The target is a DUF7344 domain-containing protein from Halogeometricum, possibly just one domain of it, with the sequence: MAKIRPRLDLDDVCSALRSERRRRTVRLLANRSGATTRAELARTLAEEDPEGATSEAVELSLYHVHLPKLVDLNAVRHDADAGTVAITETGRRIHQYLDEADRTGCE

The starting design is a helical minibinder of 75 residues: DLDDRMQRLVDYVERAIRGGGAAAREAEIFLRELRDYLKSAPDSGSFSRWRREELRIVEPLLQRVEAARRRERRR

Backbone model:
């Protein structure tokens, strides 16, 4: 829809998503039909982590760094107390840009 | 909740230092990203005190990890 404007330009998206973990987070959330827990998200990310990070380490990095950065982009909503995470419409738009960036590279 | 999350962070880093190798490397990378994020974040009034307090904890932890990794390289 040409009328929907994300609040971020492509440079901000590419810069914020240089982290492989943040890119995987957006992809995982976009492929889900609803909210998930931070703990479950961390478990799934750890299973696929090429460096073998534990789910504990992944959850700490999500809580302290990656989810705050994605919230700053308006890509996700994070309820820190309930431990729940959900993708927003902006986040689904960012997911579309991720697919294009993977094919052509972020500049 | 905040104090609990900070304690879990400290516990994780201390275990990573004891484990050495890849665990210590991962902890260093994480702590550097966290320090940089905390330093670069806008000073929004509701969270500025929180960020300074977290940074005060994170910087010494990073120094400890860096020192531990230097010791491993010297073997």
């Amino acid at each position: 829809m040409a009328k929907i404007r994300p609040r971020l330009d492509l440079d901000d998206v590419c810069s914020a998503l240089r982290s492989e973990r943040r890119r995987r987070t957006v992809r995982l959330l976009a492929n889900r039909s609803g909210a998930t827990t931070r703990a479950e998200l961390a478990r799934t990310l750890a299973e696929e982590d090429p460096e073998g990070a534990t789910s504990e380490a992944v959850e700490l990095s999500l809580y302290h760094v990656h989810l705050p950065k994605l919230v700053d982009l308006n890509a996700v909503r994070h309820d820190a107390d309930a431990g729940t995470v959900a993708i927003t419409e902006t986040g689904r738009r960012i997911h579309q840009y991720l697919d294009e960036a993977d094919r052509t590279g972020c500049e | 909740d905040l104090d609990d999350r900070m304690q879990r962070l400290v516990d994780y880093v201390e275990r990573a230092i004891r484990g050495g190798g890849a665990a210590a490397r991962e902890a260093e990378i994480f702590l550097r990203e966290l320090r940089d994020y905390l330093k670069s974040a806008p000073d929004s009034g509701s969270f500025s005190r929180w960020r300074r307090e977290e940074l005060r904890i994170v910087e010494p932890l990073l120094q400890r990890v860096e020192a531990a990794r230097r010791r491993e390289r010297r073997r």

The site is mostly helical. Along it, the target presents Glu56, Ala57, Leu60, Ser61, Tyr63, His64, Val65, Pro68, Lys69 and Asp72, a largely uncharged stretch with charges at both ends. Its Arg38 sits on another helix, and a loop from Glu51 to Thr54 borders the site. The binder meets this surface mainly with its first two helices, and every replacement is made in the binder. All structures and effects described here come from a structural model, so they are plausible predictions that no experiment has verified.

The first mutant changes Arg5 to Glu in the first helix and Glu26 to Gln in the second, and is predicted to boost binding greatly. Arg5 lies against the target's Tyr63, but holds a positive charge close to the target's Arg38. Glu5 keeps the packing and turns that repulsion into a salt bridge. Gln26 gives up a salt bridge with the target's Arg21 and only grazes its Glu51, while binder Leu9 now settles against target His64. The charge reversal is the likelier explanation, although the pair is tested only together. This becomes the best design so far.

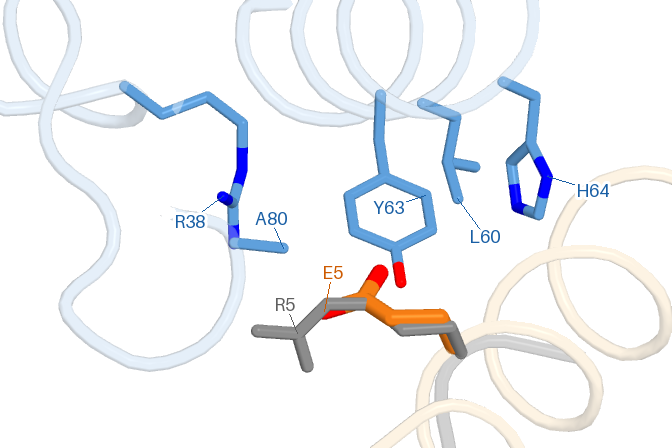
Arg5 to Glu beside target Arg38, Tyr63 and His64, with the old side chain in gray, the new one in orange and target residues in blue. Throughout, dashed lines are the polar contacts of just the one model drawn; the description keeps to bonds found in a majority of the models.

With Phe30 to Leu, in the second helix, the design is expected to be a stronger binder. The phenylalanine spans the target's Leu60, Ser61, His64 and Val65, whereas leucine touches only Leu60 and Ser61. Binder Tyr12 gains contact with target Glu56, but binder Glu33 loses its salt bridges to target Arg22 and Lys69, and binder Glu54 its hydrogen bond to target His64. The contacts alone do not explain the gain; perhaps the smaller hydrophobic group lets the helices seat more comfortably. Leu30 is carried forward.

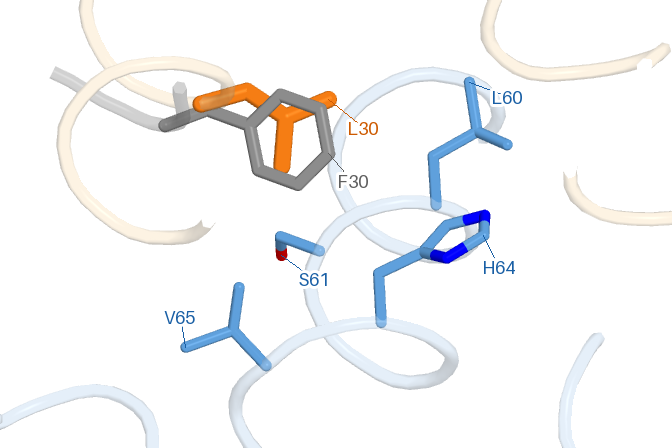
Phe30 to Leu, with target Leu60, Ser61, His64 and Val65.

Combining Tyr12 to Phe, Ile29 to Arg, Phe47 to Gly and Glu54 to Gln is predicted to boost binding. In the first helix, Phe12 covers the target's Glu56, Ala57 and Leu60 just as the tyrosine does. In the second, Arg29 forms a salt bridge with the target's Glu51, where isoleucine has no lasting contact, and binder Arg25 lets go of that same glutamate. Binder positions 47, in a loop, and 54, in the third helix, make no persistent contact before or after. Arg29 may be a better-placed partner for the acidic loop, but the credit cannot be divided. All four replacements join the best design so far.

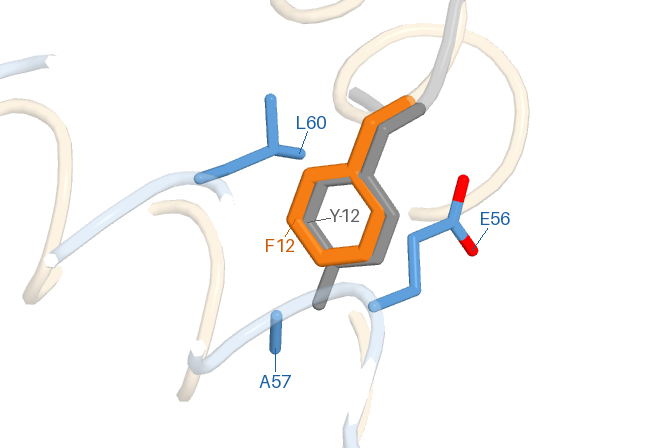
Tyr12 to Phe, next to target Glu56, Ala57 and Leu60.

Phe12 to Tyr together with Glu33 to Lys is expected to give a much weaker binder. The model cannot place this mutant reliably, so we can reason only from the old contacts. Tyrosine has already occupied position 12 in well-docked designs, which directs suspicion to Lys33. Glu33 rests on the target's Val65 and, in earlier designs, reaches its Arg22 and Lys69, so a positive charge here may be repelled. Neither replacement is kept.

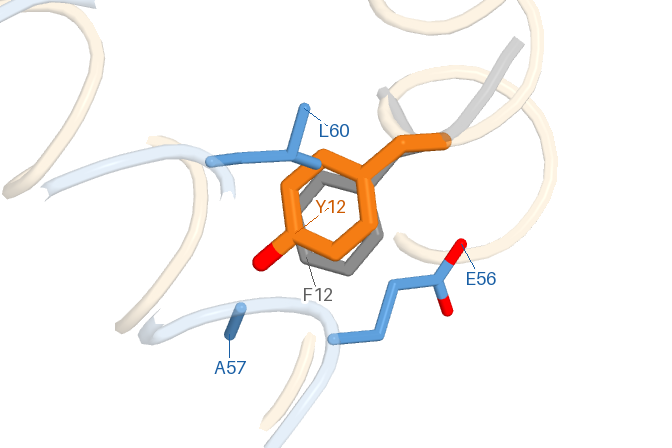
Phe12 to Tyr, laid onto the earlier design's pose, with target Glu56, Ala57 and Leu60.

The next mutant carries Leu9 to Ile, Arg15 to Glu, Arg29 to Lys and Leu34 to Tyr. It is predicted to diminish binding sharply, and yields no trustworthy complex. Arg15 normally pairs with the target's Glu56, so glutamate would put like charges together. Lys29 preserves the charge facing target Glu51, with a shorter reach. Ile9 and Tyr34 reshape the packing around target His64 and, for position 34, Val65. Any of these could contribute, and the set is dropped.

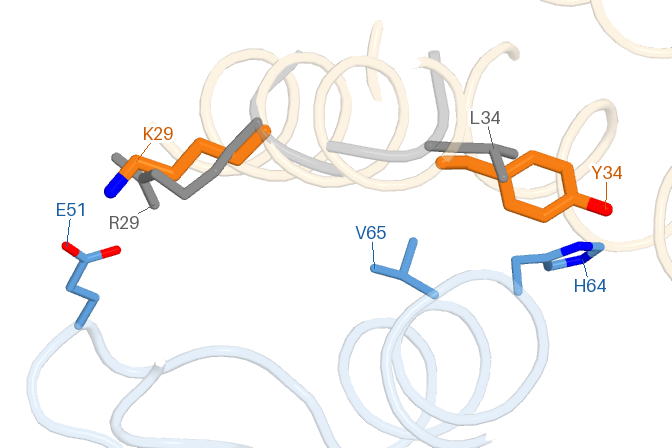
Arg29 to Lys and Leu34 to Tyr, laid onto the earlier design's pose, with target Glu51, His64 and Val65.

A weaker binder is expected from Gln26 to Asn with Leu34 to Met. In the best design so far, Gln26 lies against Ala53 in the target's loop, but the shorter asparagine only brushes Ala53 and Glu51. Met34 retains the leucine's contacts with target His64 and Val65, while binder Leu9 slips off His64. Looser packing in either place could account for the decline, and Gln26 and Leu34 stay.

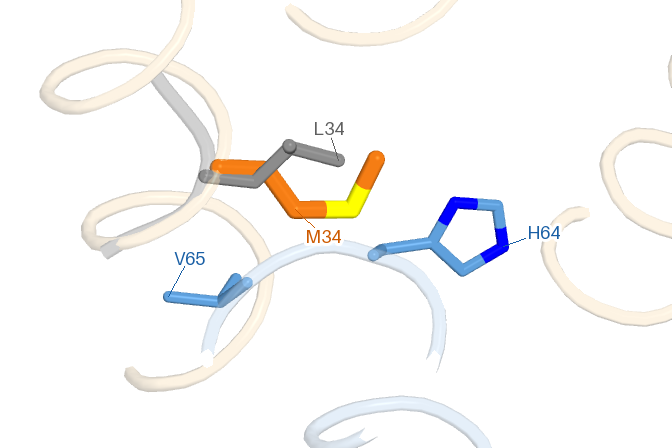
Leu34 to Met, alongside target His64 and Val65.

Glu33 to Asp plus Leu34 to Glu leaves predicted binding about the same. Asp33 keeps both the negative charge and the contact with the target's Val65. Glu34 loses Val65 but still lies against the target's His64 and adds a hydrogen bond to it. Binder Gln26 also gains a hydrogen bond to the backbone of target Glu51. These polar contacts may offset the lost hydrophobic packing. With no clear gain, the best design so far stands.

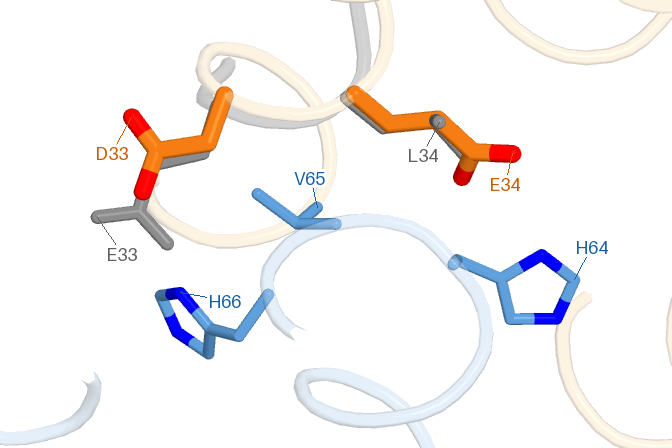
Leu34 to Glu and Glu33 to Asp, with target His64, Val65 and His66.

On its own, Arg8 to Glu in the first helix is predicted to diminish binding. Both side chains merely skim the target's Leu60, but in the mutant, binder Glu5 loses its salt bridge to target Arg38. Positions 5 and 8 are about one helical turn apart, so Arg8 may help to orient Glu5 where a second acid would disturb it. A residue can thus matter while making little contact itself. Arg8 is retained.

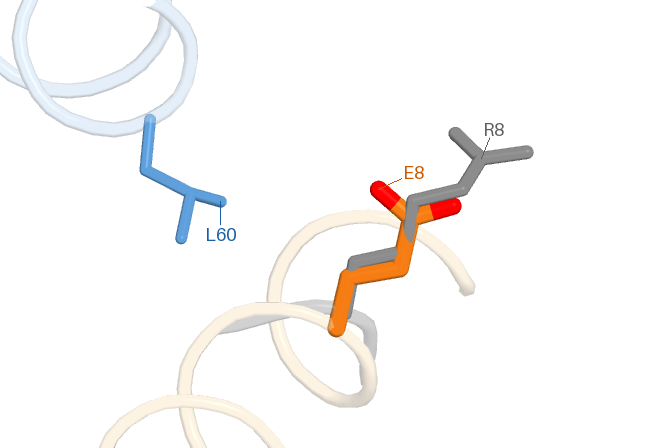
Arg8 to Glu, near target Leu60.

Changing Arg8 to Ser, Gln26 to Phe, Glu33 to Ala and Leu34 to Asn is expected to make a far weaker binder. No dependable binding arrangement emerges. The mutant removes the arginine near Glu5, puts a bulky ring where Gln26 meets the target's Ala53, and changes both residues that rest on the target's Val65. The cause cannot be narrowed to one replacement, and none is adopted.

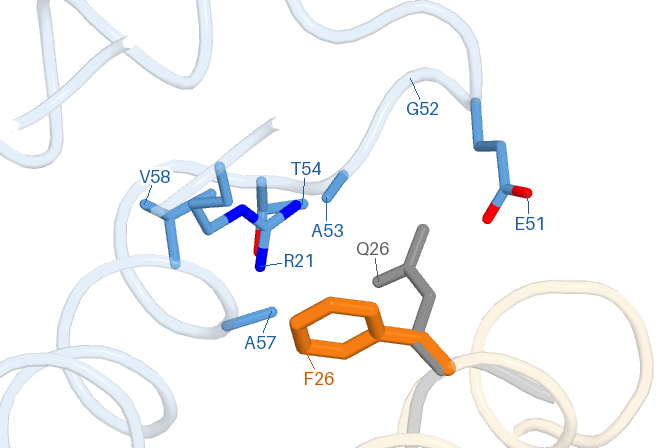
Gln26 to Phe, laid onto the earlier design's pose, with target Arg21, the Glu51 to Thr54 loop, Ala57 and Val58.

Four replacements in the first helix, Glu5 to Met, Met6 to Lys, Arg8 to Tyr and Leu9 to Ser, are predicted to diminish binding severely. The model finds no convincing placement. Methionine cannot make Glu5's salt bridge with the target's Arg38, and serine offers little of Leu9's hydrophobic surface to the target's His64. Met6 and Arg8 touch the target only lightly, at His64 and Leu60 respectively. Several supports of this helix probably go at once, and the mutant is set aside.

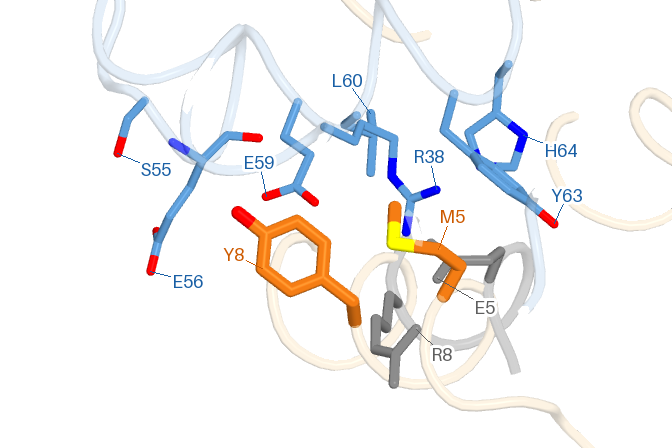
Glu5 to Met and Arg8 to Tyr, among target residues including Arg38, Leu60, Tyr63 and His64.

Leu9 to Pro alone makes what is expected to be a much weaker binder, with no reliable docked structure. Proline cannot reproduce leucine's packing against the target's His64, and it lacks the backbone NH that a helix needs for its hydrogen bonding. Lost contact and a distorted first helix are both plausible causes. Leu9 remains.

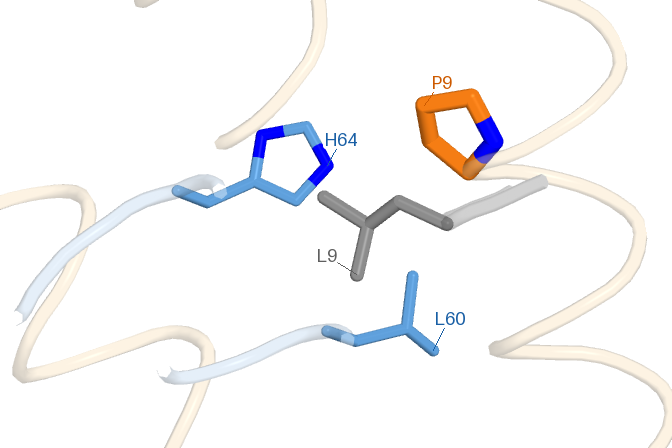
Leu9 to Pro, laid onto the earlier design's pose, with target Leu60 and His64.

Pairing Glu5 to Met with Arg8 to Val is predicted to diminish binding. Like the glutamate, Met5 lies against the target's Tyr63 and keeps a backbone hydrogen bond with His64, but the salt bridge to target Arg38 is gone. Val8 sits more closely on target Leu60 than the arginine does. The added packing apparently fails to make up for the lost charge pair, so the best design so far is unchanged.

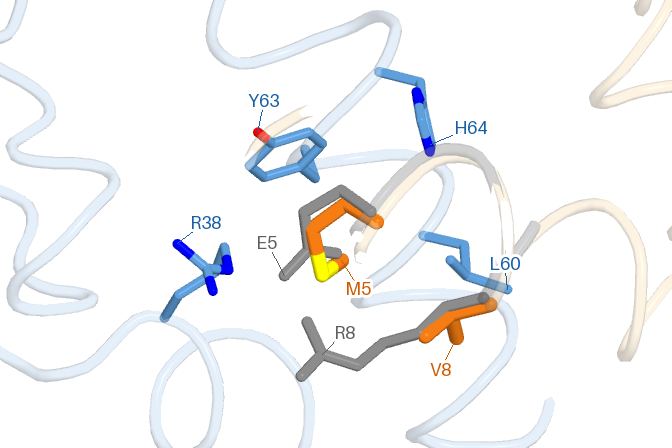
Glu5 to Met and Arg8 to Val, with target Arg38, Leu60, Tyr63 and His64.

For Phe12 to Tyr with Leu34 to Ala, the expected result is a binder of similar strength. Tyr12 stays on the target's Ala57 and Leu60 but leaves Glu56, and Ala34 hardly reaches the target's His64 and Val65. Meanwhile, binder Gln26 hydrogen-bonds to the backbone of target Glu51, and binder Tyr37 leans on target Asp72. Taken with the Glu34 mutant, this suggests that a large hydrophobic residue is optional at position 34. The pair is not taken forward.

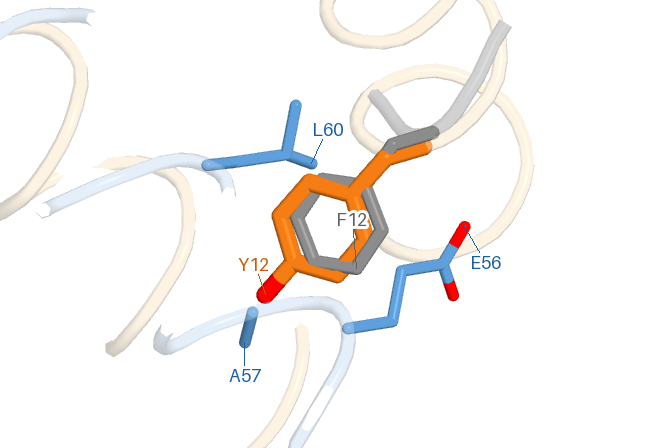
Phe12 to Tyr, shown with target Glu56, Ala57 and Leu60.

Along the second helix, Leu30 to Lys, Glu33 to Lys, Leu34 to Arg and Tyr37 to Thr are together predicted to diminish binding drastically. The complex can no longer be modelled with confidence. Positive charges now occupy positions that cover the target's Leu60, Ser61, His64 and Val65, where burying them would be costly. Threonine is also probably too short to copy Tyr37, which lies on the target's Pro68 and Lys69 and hydrogen-bonds to Asp72. All four are discarded.

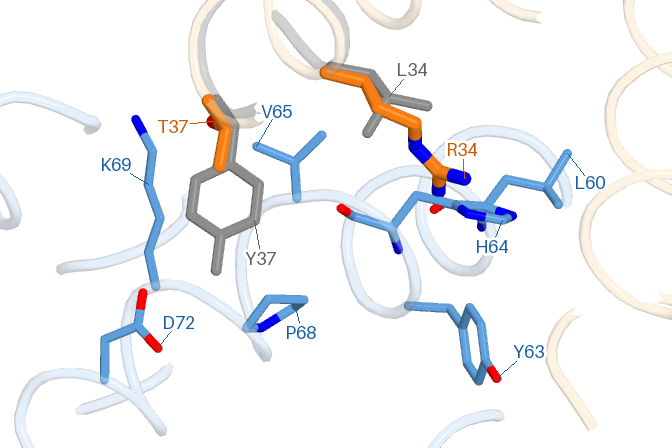
Tyr37 to Thr and Leu34 to Arg, laid onto the earlier design's pose, with target residues including His64, Val65, Pro68, Lys69 and Asp72.

A mutant with Gln26 to Tyr, Arg29 to Gln, Leu30 to Lys and Glu33 to Asp is expected to be a far weaker binder. Its position on the target is uncertain. Asp33 has been tolerated in another combination, so the others are likelier causes. Tyr26 may crowd the target's loop at Ala53, Gln29 cannot form a salt bridge with target Glu51, and Lys30 brings a charge to the hydrophobic contact on target Leu60. None is carried forward.

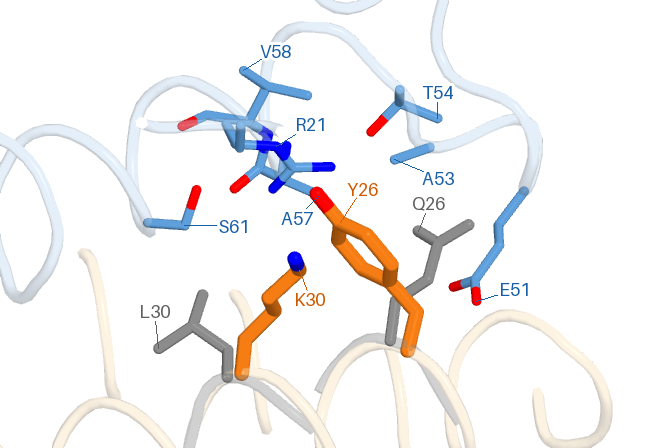
Leu30 to Lys and Gln26 to Tyr, laid onto the earlier design's pose, with target residues including Glu51, Ala53, Ala57 and Ser61.

Leu9 to Phe with Leu34 to Glu is predicted to diminish binding greatly, leaving no credible docked arrangement. Both leucines normally touch the target's His64. Since Glu34 is tolerated alongside Asp33, the ring at position 9 may be too bulky, or His64 may not accommodate changes to both neighbours at once. The leucines are kept.

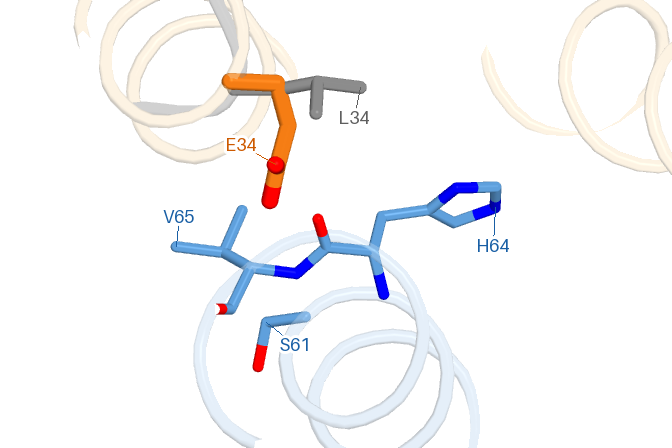
Leu34 to Glu, laid onto the earlier design's pose, with target Ser61, His64 and Val65.

Phe12 to Tyr by itself is expected to bind about as well as the best design so far. The ring still covers the target's Ala57 and Leu60, contact with its Glu56 lapses, and binder Gln26 gains a hydrogen bond to the backbone of target Glu51. The hydroxyl therefore seems to matter little, which points to Lys33 as the main problem in the earlier mutant combining it with Tyr12. Phe12 stays in place.

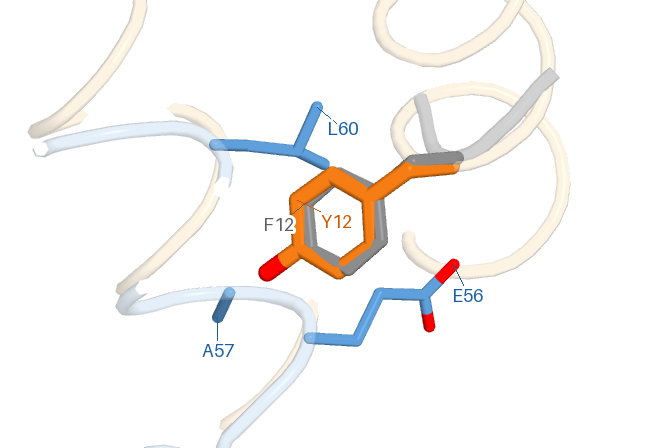
Phe12 to Tyr, beside target Glu56, Ala57 and Leu60.

Making Leu9 to Ser and Arg15 to Asp together is predicted to diminish binding steeply. Ser9 trades packing on the target's His64 for a hydrogen bond, and Asp15 loses the arginine's salt bridge to target Glu56. Binder Met6 now meets His64, and binder Arg8 pairs with target Glu59. However, binder Arg29 comes close to the like-charged target Arg21, and binder Tyr37 loses its hydrogen bond to target Asp72. Such scattered changes suggest that the whole binder shifts into a poorer fit. The mutant is dropped.

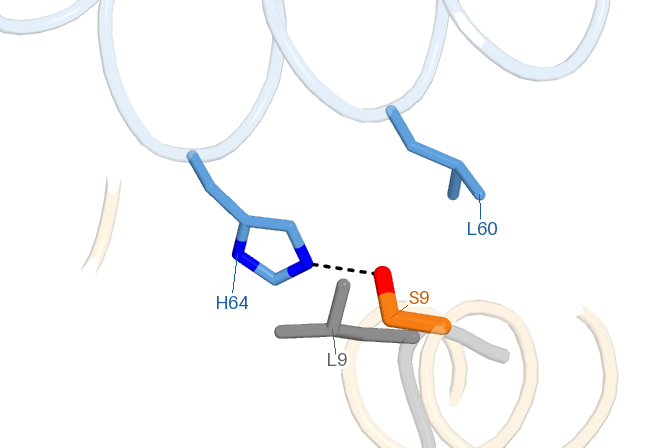
Leu9 to Ser, with target Leu60 and His64.

The single replacement Leu30 to Ala gives what is expected to be a much weaker binder. Leucine rests on the target's Leu60 and Ser61, whereas alanine makes no lasting contact. Binder Arg29 gains a salt bridge with target Asp49 but approaches target Arg21, and binder Tyr37 again loses its hydrogen bond to target Asp72. Leucine probably fills a space that sets the position of the second helix, with alanine too small and phenylalanine somewhat too large. Leu30 is retained.

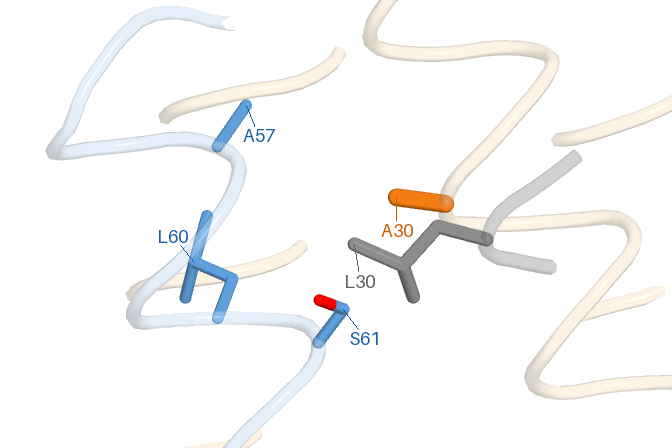
Leu30 to Ala, with target Ala57, Leu60 and Ser61.

The best design overall comes from the third mutant and carries Arg5 to Glu, Tyr12 to Phe, Glu26 to Gln, Ile29 to Arg, Phe30 to Leu, Phe47 to Gly and Glu54 to Gln. It is expected to be a much stronger binder than the starting design, and its interface is modelled with confidence. Its sequence is: DLDDEMQRLVDFVERAIRGGGAAARQAERLLRELRDYLKSAPDSGSGSRWRREQLRIVEPLLQRVEAARRRERRR

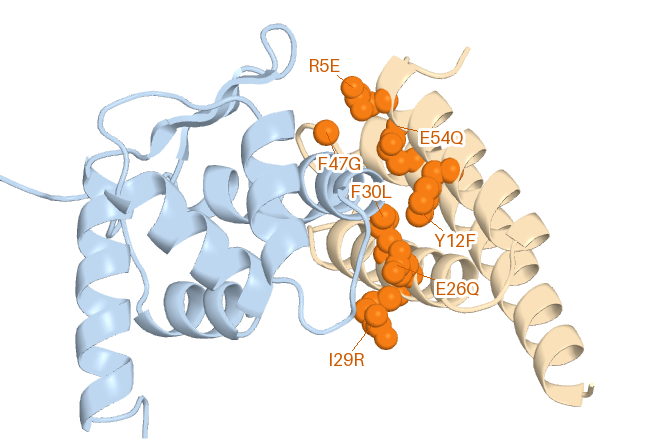
The whole final complex, with the target in pale blue, the binder in pale orange and side chains that differ from the start as orange spheres.

Against this target, the predictions favor a well-fitted hydrophobic centre bordered by complementary charges. In the centre, they favor leucine at binder position 30 against target Leu60 and Ser61, leucine at 9 against target His64, and either phenylalanine or tyrosine at 12 over target Ala57 and Leu60. Around it, they favor an acid at binder position 5 for target Arg38, apparently supported by binder Arg8, and arginines at 15 and 29 for target Glu56 and Glu51. Binder Gln26 by the target's loop and Tyr37 at target Pro68, Lys69 and Asp72 complete the interface, although these two, like the arginines at 15 and 29, are changed only in combinations. Binder position 33 appears to accept either acid, and 34 tolerates alanine or glutamate in some settings.

The predictions most clearly disfavor proline at binder position 9, alanine at 30 and glutamate at 8. With less certainty, they also argue against a positive charge at 5, 30 or 33, an acid at 15, an aromatic ring at 26, and a smaller polar or bulkier residue in place of Leu9.